Designing a minibinder against a copper chaperone

A phenylalanine stands out on the surface we are looking at, an aromatic ring at the end of a helix with charged residues on either side. It belongs to our target, a copper chaperone from Chloroflexota, and facing it is a minibinder of 89 residues. Every structure and outcome here is a computed prediction, untested at the bench.

The target sequence, possibly one domain of the protein: MQKTFTIPTISCNHCLMSIKRELKFVDGVDYIDGHVEAKTVLVSYTSDAALDQARAALAEAGYAPTN

The starting binder: SELKQEVDYLEEEIESAIKMVRRLRRRIRGAARAVAATGSAAAIRHFRALRRQLRKAKKYIRRLRVELKVAEKRSGYKGKHHHHLLLQQ

The predicted pose of the binder on its target:
Amino acid sequence: MQKTFTIPTISCNHCLMSIKRELKFVDGVDYIDGHVEAKTVLVSYTSDAALDQARAALAEAGYAPTN
Amino acid sequence: SELKQEVDYLEEEIESAIKMVRRLRRRIRGAARAVAATGSAAAIRHFRALRRQLRKAKKYIRRLRVELKVAEKRSGYKGKHHHHLLLQQ
């Protein structure tokens, strides 16, 4: 299952590195790709619960997705 | 040099990972309160998921500290935050 997060606070490649780091330890979520200009991150996930955990981790780090 | 750049990179990554651990500890305290208040299966699962994330993050930091010591030995360069980063938990 894949999800494209839109994350308005992405401004540079360092933001993508931070997001990748935050997601590294969320079970059932894998970082696939990120786009600075589009302010998006593509992830794969194994369950809705895993996706919710990823969303929460990103929000706490200052990278709250709009979706 | 590339060796000095690796030391600086590892120091920055360790600092960033430590900040992540601090946020995770705060979230775990909140999740523990939710378990105490509700006892719900969802609250318990969330709490346990955060504890797993914390264990993985701490293991990552330990690996980075080993890599940093190796990089410092190879380069002869101690980064700006060397002493401070080795003492943090």
């Amino acid at each position: 299952m894949q999800k494209t997060f839109t994350i308005p606070t992405i401004s540079c490649n360092h933001c993508l590195m931070s997001i990748k780091r935050e997601l590294k330890f969320v079970d059932g979520v894998d970082y696939i790709d990120g786009h600075v200009e589009a302010k998006t991150v593509l992830v794969s996930y194994t369950s809705d619960a895993a996706l919710d955990q990823a969303r929460a981790a990103l929000a706490e780090a200052g990278y709250a997705p709009t979706n | 040099s590339e060796l000095k750049q690796e030391v600086d990179y590892l120091e920055e990554e360790i600092e960033s990972a430590i900040k992540m651990v601090r946020r995770l500890r705060r979230r775990i305290r909140g999740a523990a309160r939710a378990v105490a208040a509700t006892g719900s299966a969802a609250a318990i699962r969330h709490f346990r998921a955060l504890r797993r994330q914390l264990r993985k993050a701490k293991k990552y930091i330990r690996r980075l500290r080993v890599e940093l010591k190796v990089a410092e030995k190879r380069s002869g360069y101690k980064g700006k935050h060397h002493h401070h980063l080795l003492l943090q938990q």

That phenylalanine is target F25, and binder M20, Q53, K56, A57 and Y60 gather around it. The binder's first helix also makes salt bridges to target R21, E22 and E60, while its second helix reaches target D27 and Q53. Both chains have a Q53, so watch the labels. Mutations are always in the binder, and each variant is built from and compared with the baseline, the best design so far.

1. We begin with M20L+K56A+Y60A. M20, on the first helix, rests against target R21, E22 and F25. On the second, K56 touches target F25 and pairs with target D27, while Y60 covers target K24 and F25. Predicted binding is greatly reduced, and no reliable complex emerges. Removing two large side chains around the ring is a plausible cause, but we cannot separate the three mutations.

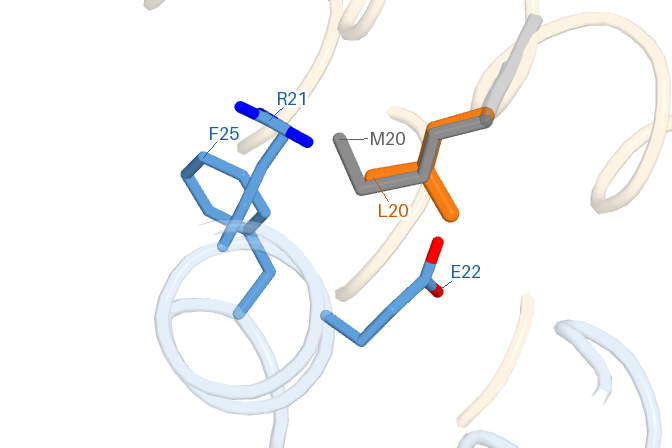
M20L laid onto the earlier design's pose beside target R21, E22 and F25, with the old side chain gray, the new one orange and target residues blue. The close-ups each come from a single predicted structure, whose polar contacts are dashed; the text counts only contacts that most of the models share.

2. Next comes R27M+A49S+Y60E. R27 lies against target A57 and E60, A49 grazes target Q53, and Y60 sits over target K24 and F25. This variant is far inferior by the score, and its placement is uncertain. Glutamate may be a poor substitute for an aromatic ring beside target F25, although the other mutations could matter as much.

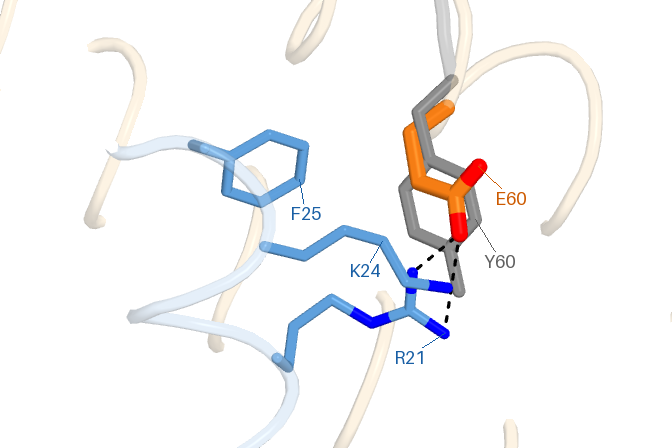
Y60E with target R21, K24 and F25.

3. S16D+R26Q+Y60R changes the serine touching target R21, the arginine paired with target E60, and that same tyrosine. The combination is computed to be strongly unfavorable, leaving no trustworthy contacts to inspect. All three variants lacking Y60 fare badly, which suggests that its ring matters, though none changes it alone.

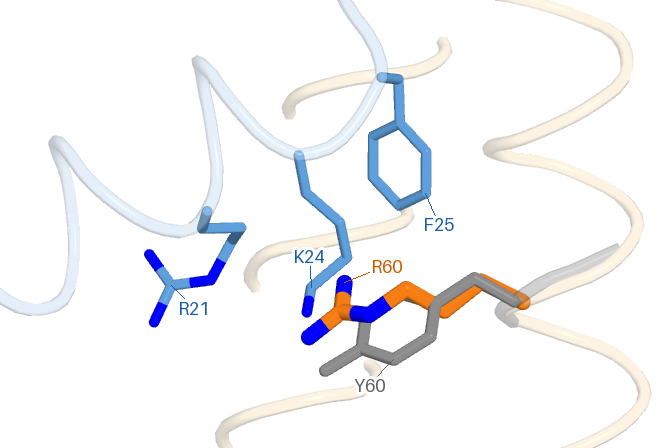
Y60R laid onto the earlier design's pose, near target R21, K24 and F25.

4. Now take H46K, on the second helix, where the histidine forms a hydrogen bond with target Q53. Predicted binding is essentially unchanged, so we keep the baseline. The lysine only brushes that glutamine, but binder R27 picks up a hydrogen bond to it, perhaps making up the difference.

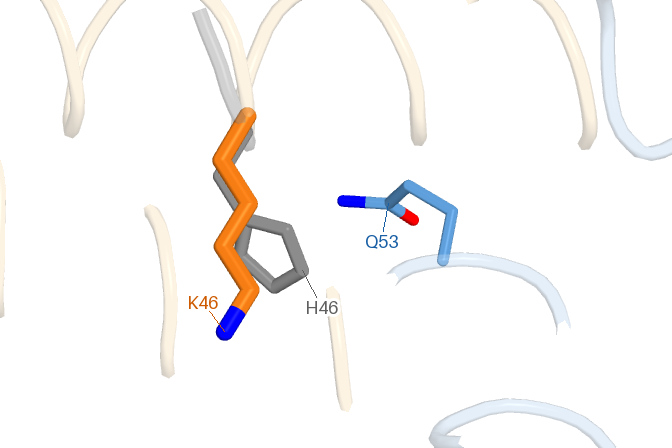
H46K beside target Q53.

5. E13Q alters a first-helix glutamate that lies against target R21 and forms a salt bridge with it. The variant is predicted to bind much more weakly and cannot be placed with confidence. Glutamine has nearly the same size and shape as glutamate, so the negative charge is probably what this position supplies.

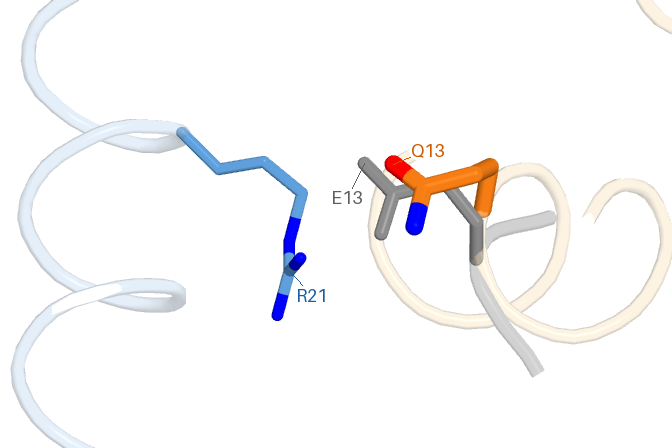
E13Q beside target R21.

6. Consider R23T+R52E+Q53F. R23 pairs with target E22 and leans on target E60 and A61, R52 pairs with target D27, and binder Q53 contacts target F25 and V26. By the score, the result is far inferior, with no dependable arrangement of the chains. Threonine may be too short to replace R23, or the added ring may crowd the interface.

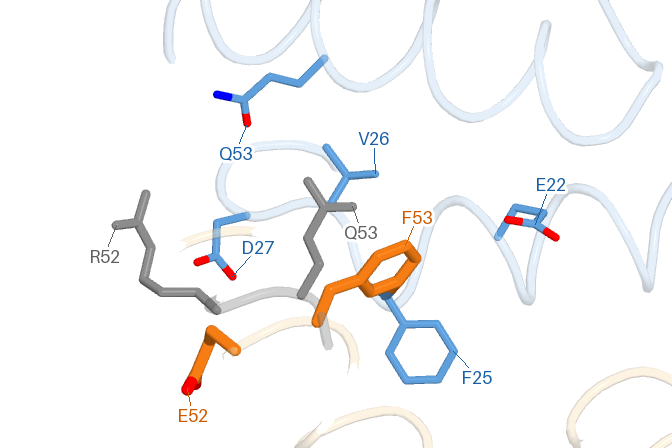
Q53F and R52E with target E22, F25, V26, D27 and Q53.

7. Here is K56A on its own, replacing the lysine that lies along target F25 and bridges to target D27. Predicted binding is reduced. Alanine still touches the ring but cannot make the salt bridge, so the lost charge pair is the likely cost.

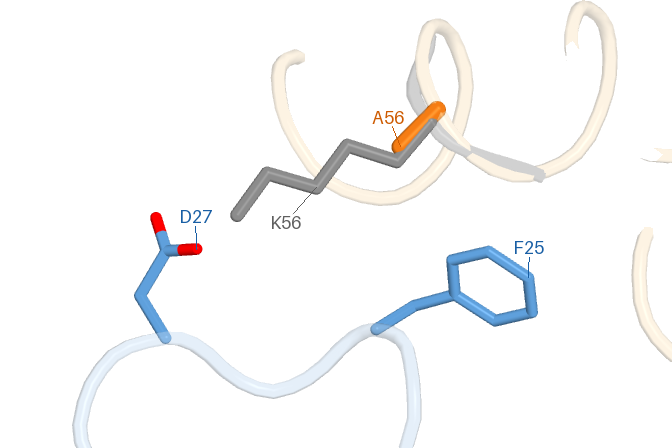
K56A with target F25 and D27.

8. A17T changes a first-helix alanine that only just reaches target R21. The mutation is computed to be favorable, and it enters the baseline. Threonine now meets target F25, and on the other helix binder A49 settles against target Q53. A small branched side chain may fill spare room and help seat both helices.

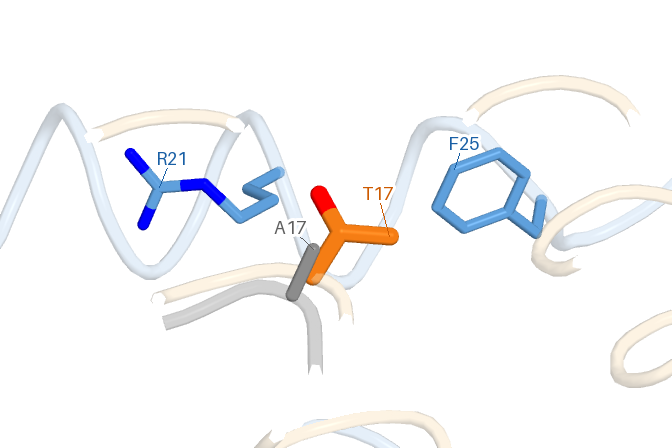
A17T with target R21 and F25.

9. From there we try R23K+H46D+R52N. R23 pairs with target E22 and touches target A61, H46 hydrogen-bonds to target Q53, and R52 pairs with target D27. Predicted binding is sharply reduced. D46 and N52 make hydrogen bonds to the old partners, but K23 merely rests on target E60, and a hydrogen bond between the two chains' Q53 residues disappears. Losing the bridge to target E22 may contribute, since lysine has less reach than arginine.

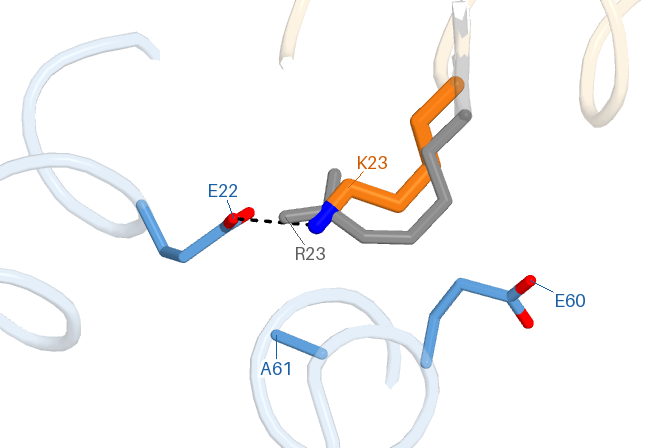
R23K with target E22, E60 and A61.

10. What about R52E alone, which reverses the charge of a residue paired with target D27? Predicted binding is about unchanged, and the baseline stays. Two negative charges now sit close together, and binder T17 eases away from target F25. Apparently this salt bridge is worth little, perhaps because water screens it and binder K56 already serves the same aspartate.

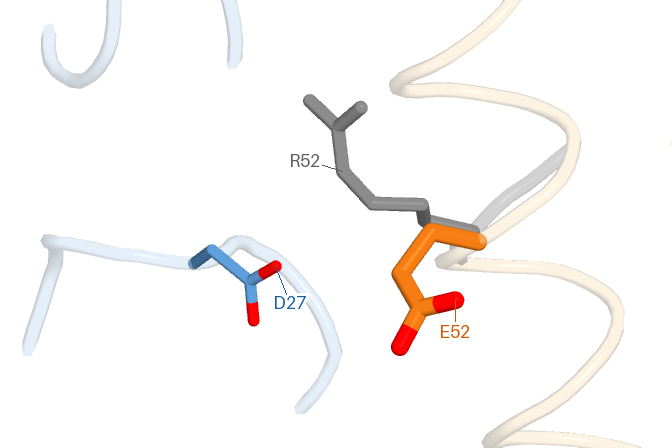
R52E beside target D27.

11. In S16Q+A34V+R52D, the old serine touches target R21, the alanine has no consistent target contact, and the arginine bridges to target D27. This variant is superior by the score, and all three mutations are carried forward. Q16 still lies against target R21, V34 makes no steady contact, D52 puts its negative charge near target D27, and T17 loosens from target F25. These contacts do not explain the gain, and no single mutation can claim it.

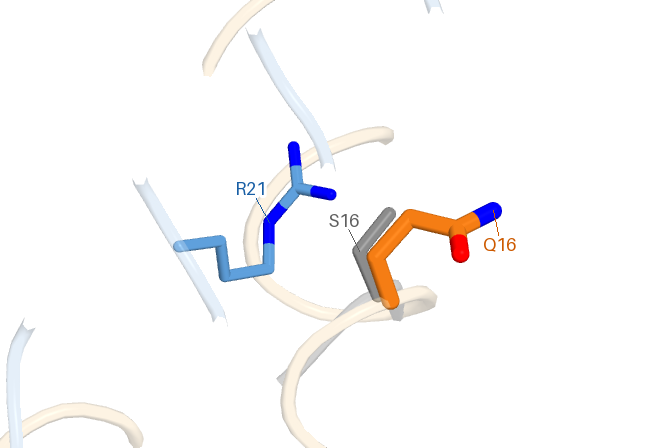
S16Q beside target R21.

12. We turn to R27Q+A49S+K56R. In the baseline, R27 contacts target E60, A49 contacts target Q53, and K56 engages target F25 and D27. The set is computed to be highly unfavorable. Locally the contacts survive, and S49 even adds a hydrogen bond to target Q53. Elsewhere, however, binder R23 leaves target A61 and binder H46 loses its hydrogen bond, so the mutations may shift how the helices sit.

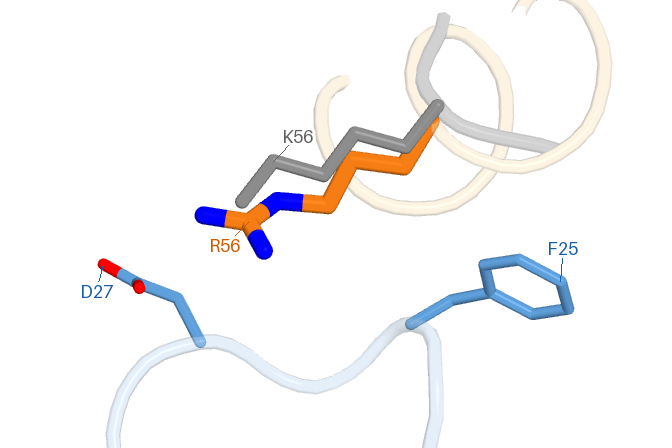
K56R with target F25 and D27.

13. T17D puts an acid where the threonine now only skims target R21 and F25. The variant is predicted to bind far more weakly. That happens despite two new salt bridges, from D17 to target R21 and from binder E13 to target K24. One possibility is that a carboxylate so near the aromatic ring gives up more in hydration than those pairs repay.

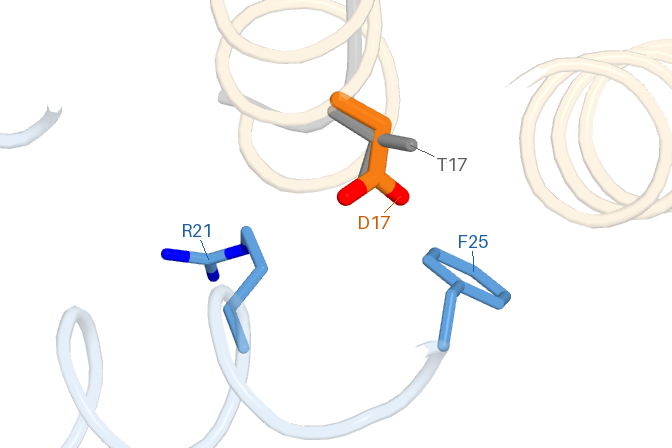
T17D with target R21 and F25.

14. T17A takes the same threonine, with its light contacts to target R21 and F25, back to the starting alanine. Predicted binding is greatly reduced. A17 just grazes target R21, and binder A49 loses its contact with target Q53, although binder R27 gains one with target A57. Threonine has now beaten alanine in two backgrounds, possibly through how it seats the binder, since its own contact with the ring comes and goes.

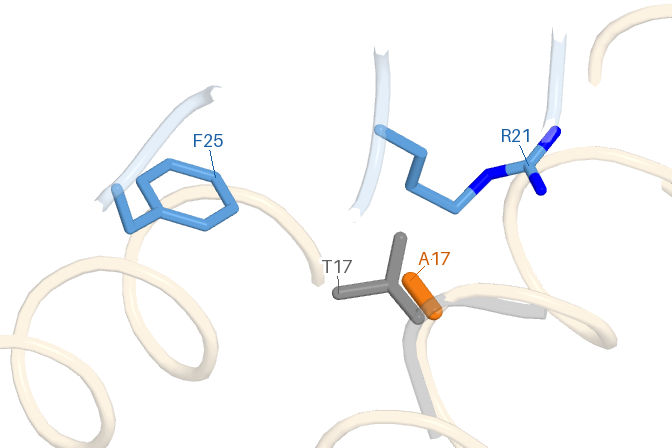
T17A with target R21 and F25.

15. R23Y+K56V+A57V involves both helices. R23 engages target E22 and A61, K56 bridges to target D27, and both K56 and binder A57 touch target F25. The score rates this variant far inferior, and no convincing bound structure appears. Neither salt bridge can form with these replacements, and valine, which tends to suit helices poorly, may add strain.

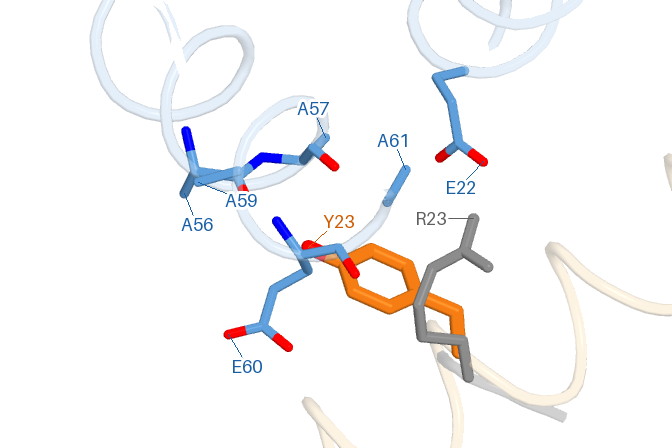
R23Y laid onto the earlier design's pose, with target E22, A56, A57, A59, E60 and A61.

16. With Q16M, a hydrophobic side chain of similar length replaces the glutamine lying against target R21. This leaves predicted binding effectively unchanged, and Q16 stays. Methionine makes the same contact, suggesting that the amide group is not needed here.

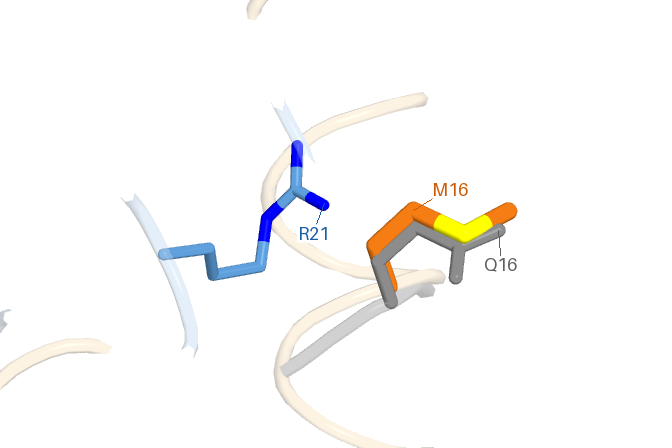
Q16M beside target R21.

17. Now we take M20L by itself, where methionine nestles among target R21, E22 and F25. Predicted binding is improved, and the leucine is kept. It holds all three contacts, while binder T17 returns to target F25. Being less flexible, leucine may fill this space at a smaller cost in freedom of motion. The first variant's loss therefore probably owes more to K56A+Y60A, though the background differs.

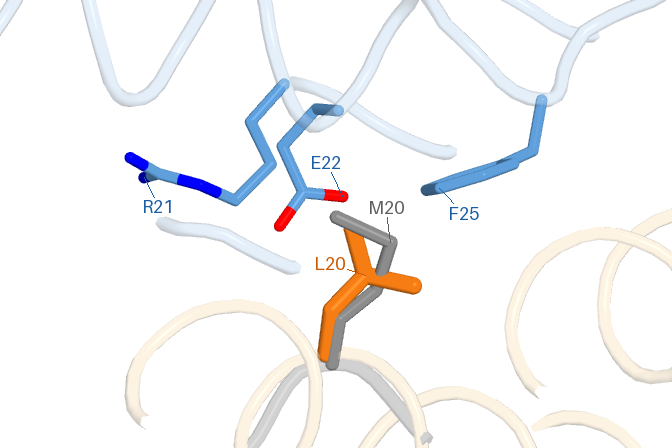
M20L with target R21, E22 and F25.

The best design overall carries S16Q+A17T+M20L+A34V+R52D. Its interface is modelled with confidence, and it is far superior to the start by the score.

Its sequence: SELKQEVDYLEEEIEQTIKLVRRLRRRIRGAARVVAATGSAAAIRHFRALRDQLRKAKKYIRRLRVELKVAEKRSGYKGKHHHHLLLQQ

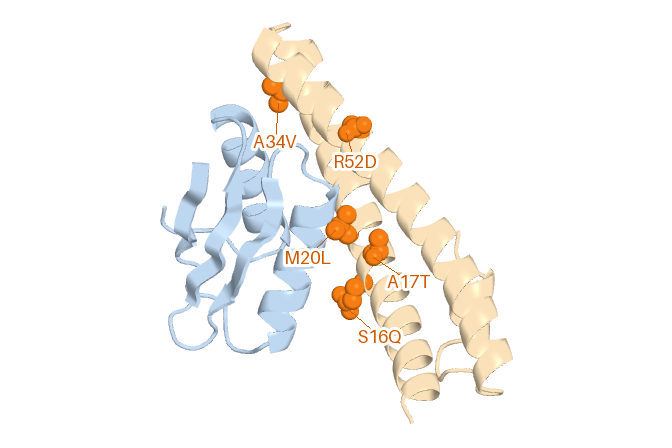
The whole final complex, with the target pale blue, the binder pale orange and side chains that differ from the start as orange spheres.

So what does this target want? The predictions favor a close-fitting collar around target F25, with leucine at binder position 20 and a small, neutral threonine at 17. Binder Q53, K56, A57 and Y60 complete the collar, although the case for keeping Q53, A57 and Y60 rests on their contacts and on combined mutations.

Around it, they favor particular charge pairs: glutamate at binder position 13 for target R21, lysine at 56 for target D27 and, less directly shown, arginine at 23 for target E22. There is more freedom at binder position 16, which takes glutamine or methionine, at 46, which takes histidine or lysine, and at 52, which tolerates either charge. The changes they argue against are neutralizing binder E13, shortening K56, putting alanine or aspartate at 17, and probably giving up the aromatic ring of Y60.